# Reshaping a minibinder for a bacterial lipocalin-like protein

The starting design is a 63-residue minibinder with three helices, the third of which does most of the work of gripping its target, a bacterial lipocalin-like domain-containing protein. All structures and binding changes here are computed predictions, not experimental observations.

Target sequence: MRVSTLRRSFLGMWLPLLFTPTLGGSAQAASDARITGLWKLVSYEVEVRSTGKTIPVMGAHPAGFAYFTPEGRVFFNLTGEDRKPAVSDKERAALLDTMVSYTGRFTVTGNQWTAKLDAAWNPAWVGTEQTRSFEINGARLRVLTPWRVMPNWAEEGETRSIVTFERAADS

Starting binder: QEDETIPEKAYDLLLKLKGKNLTQKEFVKAYKKEYGVDDEEDEEKLAAFLFFKWEFNDVPELQ

On helix 3, the binder's Phe49 rests on target Asp97 and Thr98, while Phe51, Phe52, Trp54 and Phe56 cover a largely hydrophobic surface that includes target Val57, Met58, Trp121 and Trp153. Helix 1 lies by target Lys90 and Glu91, and helix 2 reaches target Glu155.

## Trial 1: Y11N + A47I

The thing to know about Y11N + A47I is that it strengthens the predicted interaction. On helix 1, Tyr11 leans on target Lys90 and Ala93, whereas the smaller Asn11 hydrogen-bonds to target Asp97. On helix 3, Ala47 only grazes target Ile55, but Ile47 reaches target Trp153. Either the new hydrogen bond or the added hydrophobic contact could be responsible, and the pair becomes the current lead.

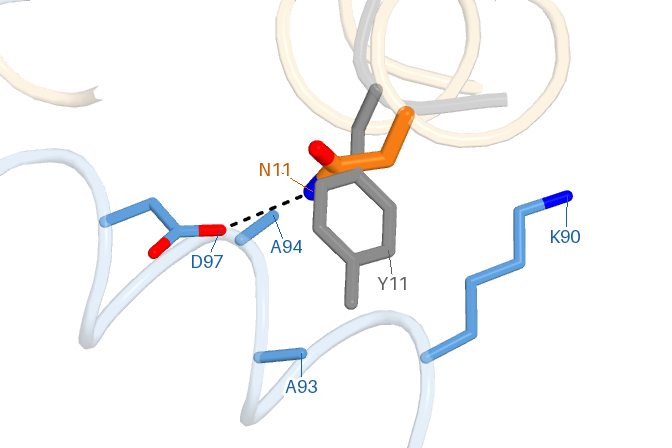
Y11N, with the old side chain in gray, the new one in orange, and target Lys90, Ala93, Ala94 and Asp97 in blue. In every panel, a dashed line is a polar contact in that particular model; a bond that most other predictions lack is treated as absent in the text.

## Trial 2: L62I

Predicted binding by the L62I variant resembles that of the current lead. Leu62, in the binder's tail, touches target Pro151, while its isomer isoleucine finds no lasting partner. That contact seems to be worth little, and Leu62 stays.

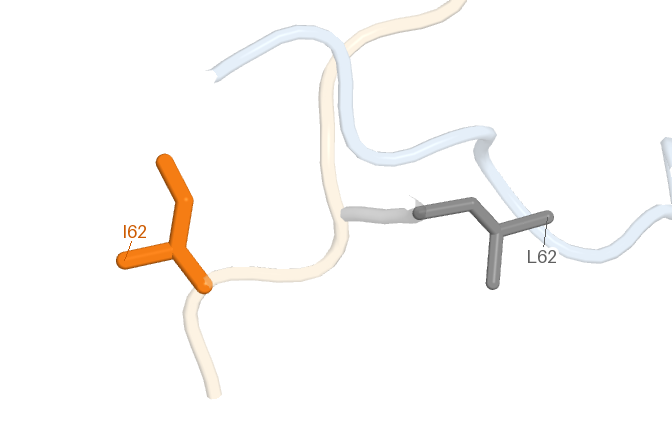
L62I, with the old binder laid onto the new pose and no target residue near enough to draw.

## Trial 3: I6L + E8K

When introduced into this binder, I6L + E8K impairs modelled binding. In the lead's helix 1, Ile6 makes a backbone hydrogen bond to target Asp82, and Glu8 lies against target Lys90 and Glu91. A lysine might relieve repulsion from Glu91 only to meet it at Lys90. The variant has no reliable placement, however, so the cause is uncertain. Neither change is kept.

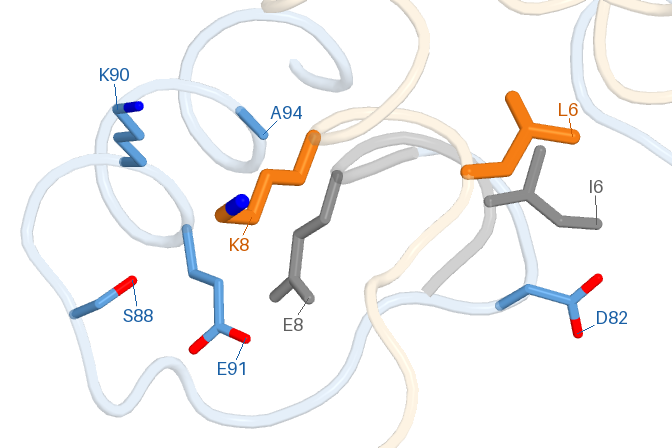
I6L and E8K near target Asp82, Lys90 and Glu91.

## Trial 4: F49K + N57F

Carrying F49K + N57F, the binder is predicted to bind far more weakly than the current lead. On helix 3, Phe49 covers target Asp97 and Thr98, and Asn57 hydrogen-bonds to target Asp97, Trp121 and Asn122. The changes remove a flat packing surface and a hydrogen-bonding amide at once. With no dependable bound structure to separate their effects, both are dropped.

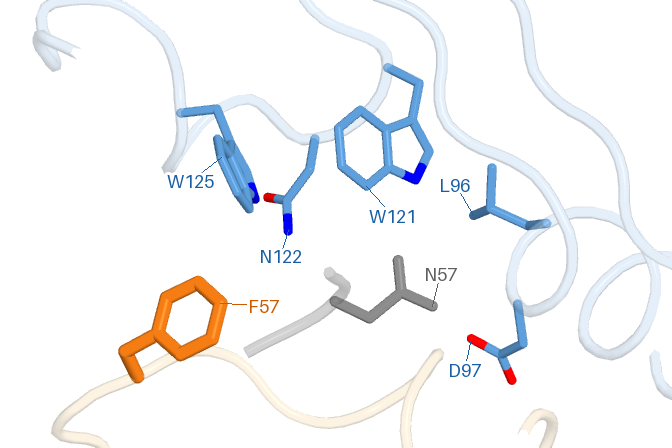
N57F, laid onto the earlier design's pose, near target Asp97, Trp121 and Asn122.

## Trial 5: I6K + K25H

Next comes I6K + K25H, and the result is a looser predicted binder than the current lead. Ile6 gives way to a charged residue, while helix 2 loses the lysine that forms a salt bridge with target Glu156. Histidine is shorter and mostly neutral, but the new contacts are too uncertain to blame either change. The lead stands.

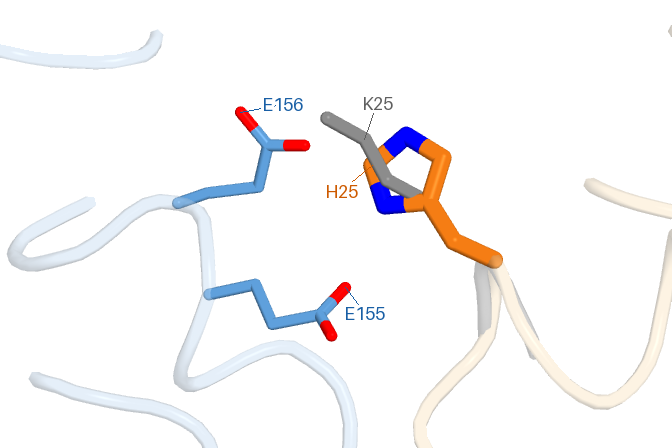
K25H, laid onto the earlier design's pose, beside target Glu155 and Glu156.

## Trial 6: A48E + F49R

The main point about A48E + F49R is that it greatly weakens the computed interaction. In the lead, Ala48 sits against target Met58, next to Phe49 on target Asp97 and Thr98. The variant finds no convincing position and is discarded. Two charged side chains would plausibly be costly to strip of water in this closely packed stretch.

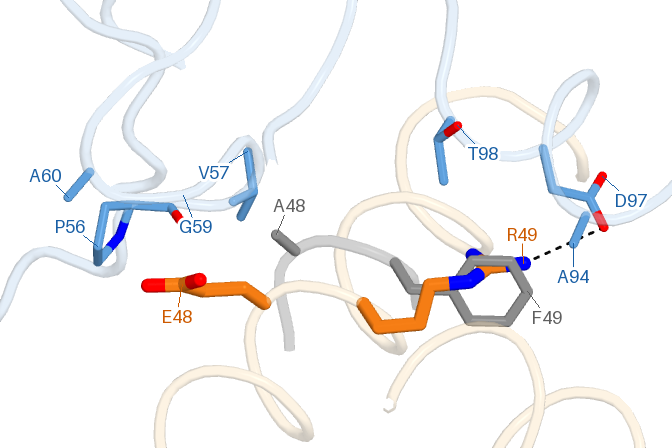
A48E and F49R with target Pro56, Val57, Asp97 and Thr98.

## Trial 7: L62P

Modelled binding by the L62P variant surpasses that of the current lead. The tail residue leaves target Pro151 and settles against target Trp125 and Gln130, while binder Glu55 gains a hydrogen bond to target Asn152. Proline restricts the backbone and sits well on aromatic rings, so it may steady the tail in a way that leucine and isoleucine cannot. L62P is carried forward.

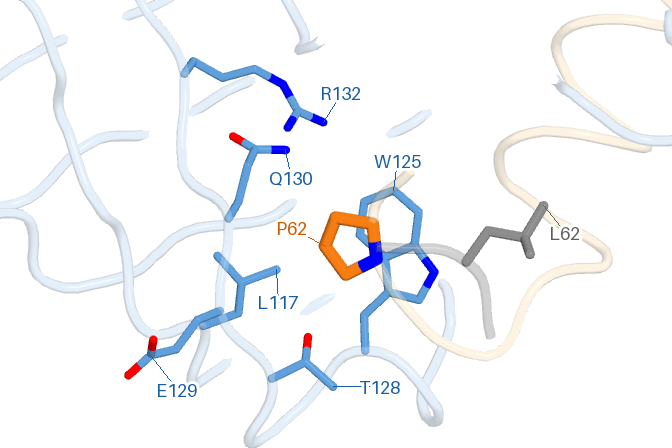
L62P near target Trp125 and Gln130, with the old binder laid onto the new pose.

## Trial 8: Q63F

Introduced into the lead, Q63F impairs predicted binding. The terminal Gln63 only brushes target Arg132 and Arg148, whereas Phe63 lies against target Trp153. But the binder shifts, losing the contacts of Thr5 with target Asp82 and Lys84, along with Ile6's backbone hydrogen bond. Those losses may outweigh the new packing, and Gln63 stays.

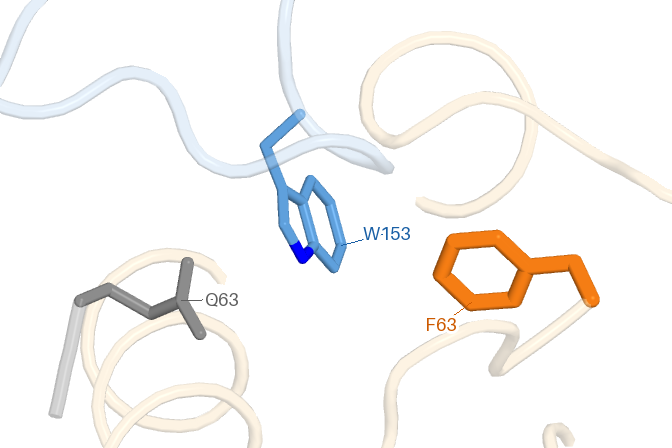
Q63F beside target Trp153, with the old binder laid onto the new pose.

## Trial 9: E26R

With E26R, the binder is about level with the current lead in computed binding. On helix 2, Glu26 sits near the like-charged target Glu155, and Arg26 turns that pairing into a salt bridge. Water may screen the attraction, or the contacts lost by binder Asp3 and Thr5 may offset it. The change is not adopted.

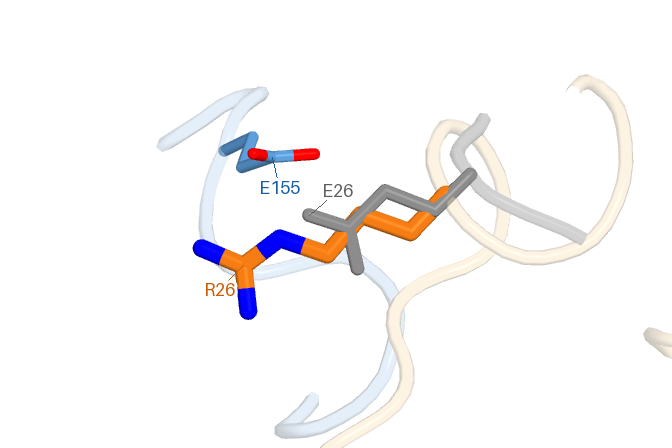
E26R beside target Glu155.

## Trial 10: A48G + F52L

The pair under test is A48G + F52L, and it gives a tighter predicted binder than the current lead. Gly48 gives up alanine's contact with target Met58 and only skims target Ile55 and Val57. Phe52 reaches target Met58, Thr79, Gly80 and Thr98 through Val100, while Leu52 rests on target Val57 and Met58.

Smaller side chains may let helix 3 seat more comfortably: binder Glu44 now meets target Pro56, and binder Leu22 makes a backbone hydrogen bond to target Asn152. Both changes join the lead, their separate contributions unknown.

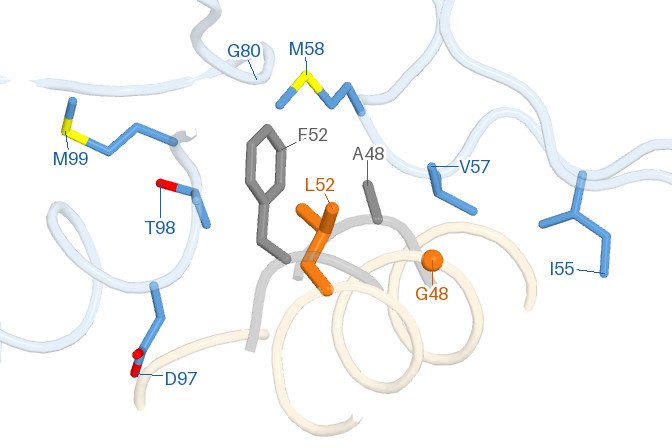
A48G and F52L among target Ile55, Val57, Met58 and Thr98.

## Trial 11: F49H + F56R

The thing to know about F49H + F56R is that it sharply weakens the modelled interaction. His49 puts a smaller, polar ring in the position facing target Asp97 and Thr98. Arg56 puts a long, charged chain where Phe56 nestles among target Tyr44, Trp121 and Trp125. Either could be disruptive, and no trustworthy arrangement emerges to say which. The lead is unchanged.

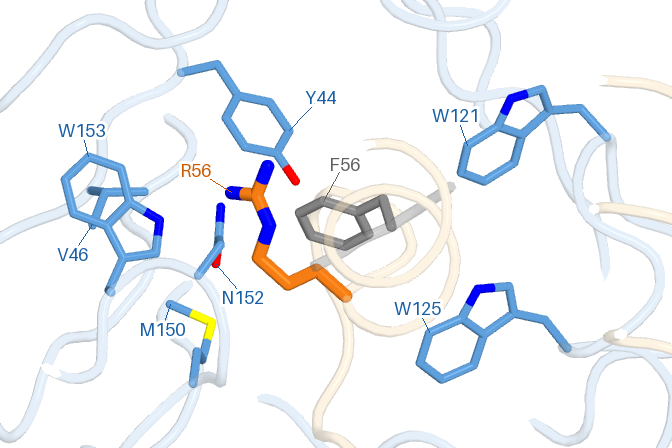
F56R with target Tyr44, Trp121, Trp125 and Trp153.

## Trial 12: Q24L + N57H

Predicted binding by the Q24L + N57H variant is close to that of the current lead. On helix 2, Leu24 keeps glutamine's contact with target Trp153, adds target Glu156, and makes a backbone hydrogen bond to target Glu155 in place of Asn152. His57 loses asparagine's hydrogen bonds to target Asp97 and Trp121. Gains and losses may cancel, and neither change is kept.

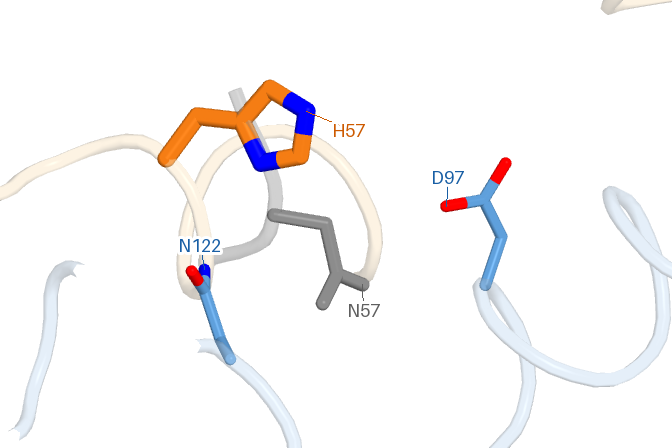
N57H near target Asp97 and Asn122, with the old binder laid onto the new pose.

## Trial 13: F49E + W54I

When introduced together, F49E + W54I severely impair computed binding, leaving no credible docking geometry. Glu49 would bring a negative charge next to target Asp97, and Ile54 lacks the broad ring that Trp54 lays on target Asn152 and Trp153. Both are plausible causes, and the pair is set aside.

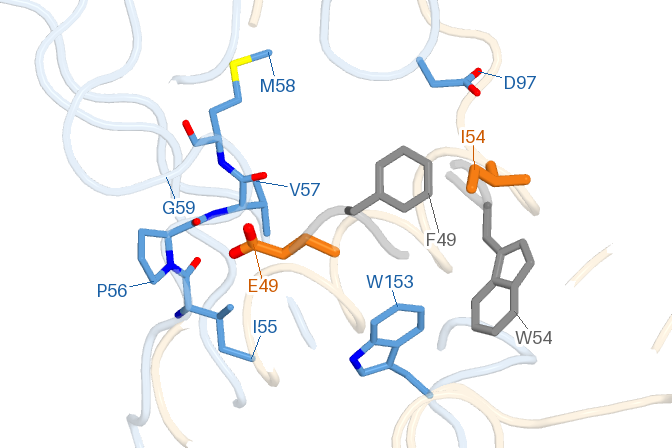
F49E and W54I, laid onto the earlier design's pose, with target Val57, Met58, Asp97 and Trp153.

## Trial 14: K25H + I47L

Carrying K25H + I47L, the binder is essentially unchanged in predicted binding. His25 replaces the salt bridge to target Glu156 with a hydrogen bond, and Leu47 touches target Ile55 just as Ile47 does in the current lead. Neither is adopted, though the result hints that I6K is the more damaging change in trial 5.

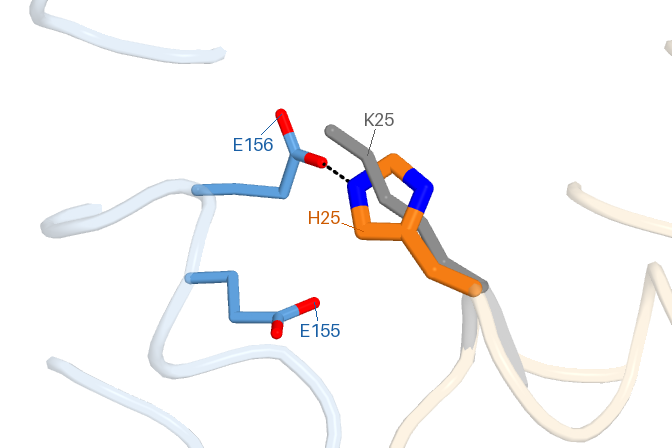
K25H beside target Glu155 and Glu156.

## Trial 15: F56N

Here the change is F56N, and the binder is expected to hold the target more tightly than the current lead does. Asn56 gives up the ring's packing against target Tyr44 and Trp125, but keeps the contact with target Trp121 and the backbone hydrogen bonds to target Asn122 and Trp125.

Target Tyr44 finds new partners, packing with binder Leu52 and hydrogen-bonding to binder Glu55. The compact, neutral side chain may make room for these neighbours in a way that phenylalanine or arginine would not. F56N joins the lead.

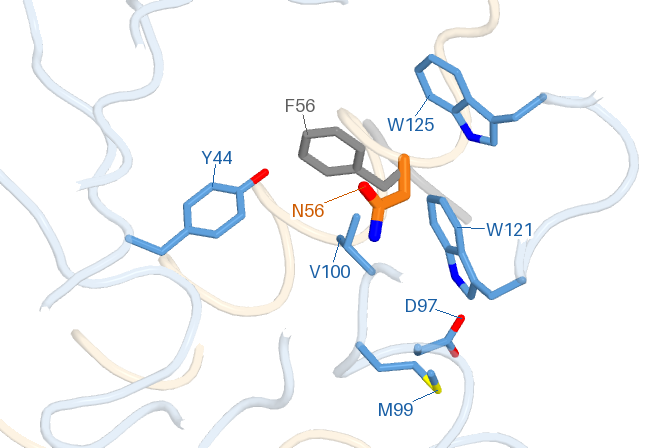
F56N among target Tyr44, Val100, Trp121 and Trp125.

## Trial 16: Q63F

The point about Q63F on this newer lead is that it again weakens the predicted interaction. Gln63 now rests on target Glu129, while Phe63 finds no stable contact. Binder Leu22 also loses its backbone hydrogen bond to target Asn152. A hydrophobic ring seems poorly suited to this chain end, so glutamine stays.

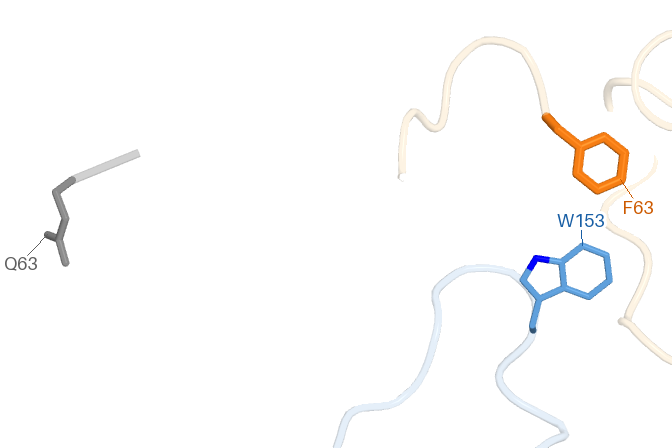
Q63F and target Trp153, with the old binder laid onto the new pose.

## Trial 17: F51H + Q63F

Computed binding by the F51H + Q63F variant trails that of the current lead. Phe51 fills a hydrophobic patch formed by target Val46, Val57, Met150, Trp153 and Thr159. Of these, His51 keeps only Val46, adding a hydrogen bond to target Glu156, while Phe63 meets target Trp153. The lost packing looks costly, but Q63F is unfavorable by itself, so histidine's share is unclear. Neither is kept.

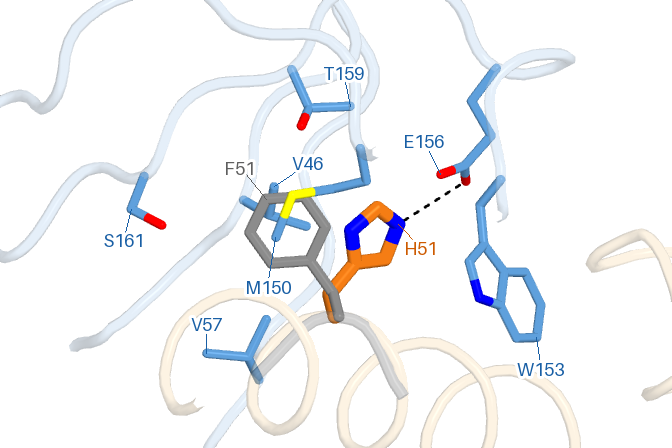
F51H among target Val46, Val57, Met150, Trp153 and Glu156.

## The best design: Y11N + A47I + A48G + F52L + F56N + L62P

The lead from trial 15 is the best overall. It has a confidently modelled interface and is predicted to bind far better than the starting design.

Final binder: QEDETIPEKANDLLLKLKGKNLTQKEFVKAYKKEYGVDDEEDEEKLIGFLFLKWENNDVPEPQ

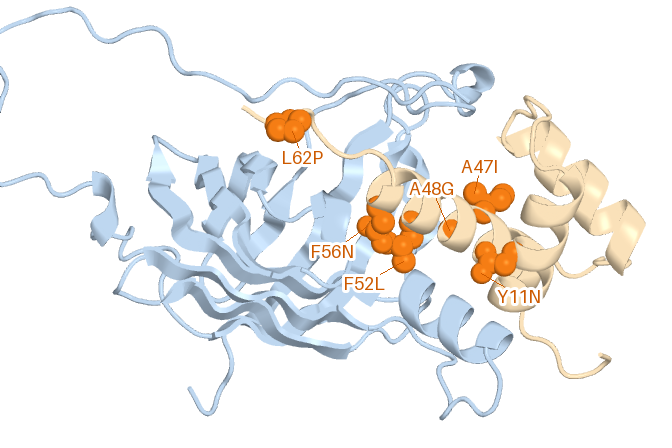
The whole final complex, with the target in pale blue, the binder in pale orange, and side chains that differ from the start as orange spheres.

## What this target wants

The predictions favor a binder whose helix 3 keeps an aromatic core: Phe49 on target Asp97 and Thr98, Phe51 in the patch around target Val46 and Met150, and Trp54 on target Asn152 and Trp153. Every variant with a charged or polar residue at binder position 49 fares far worse, although each also carries a second change.

Around that core, fit appears to matter more than bulk. The favored binder pairs Gly48 with Leu52, and has a compact, neutral Asn56, a branched hydrophobic residue at 47, and proline at 62. Polar contacts complete the interface, with binder Asn11 and Lys53 engaging target Asp97, and binder Glu55 engaging target Tyr44 and Ser161.

The predictions argue against phenylalanine at binder position 63 and, more tentatively, against new charges at 48, 49 or 56 and replacing Ile6. An extra salt bridge from helix 2 brings no clear predicted gain.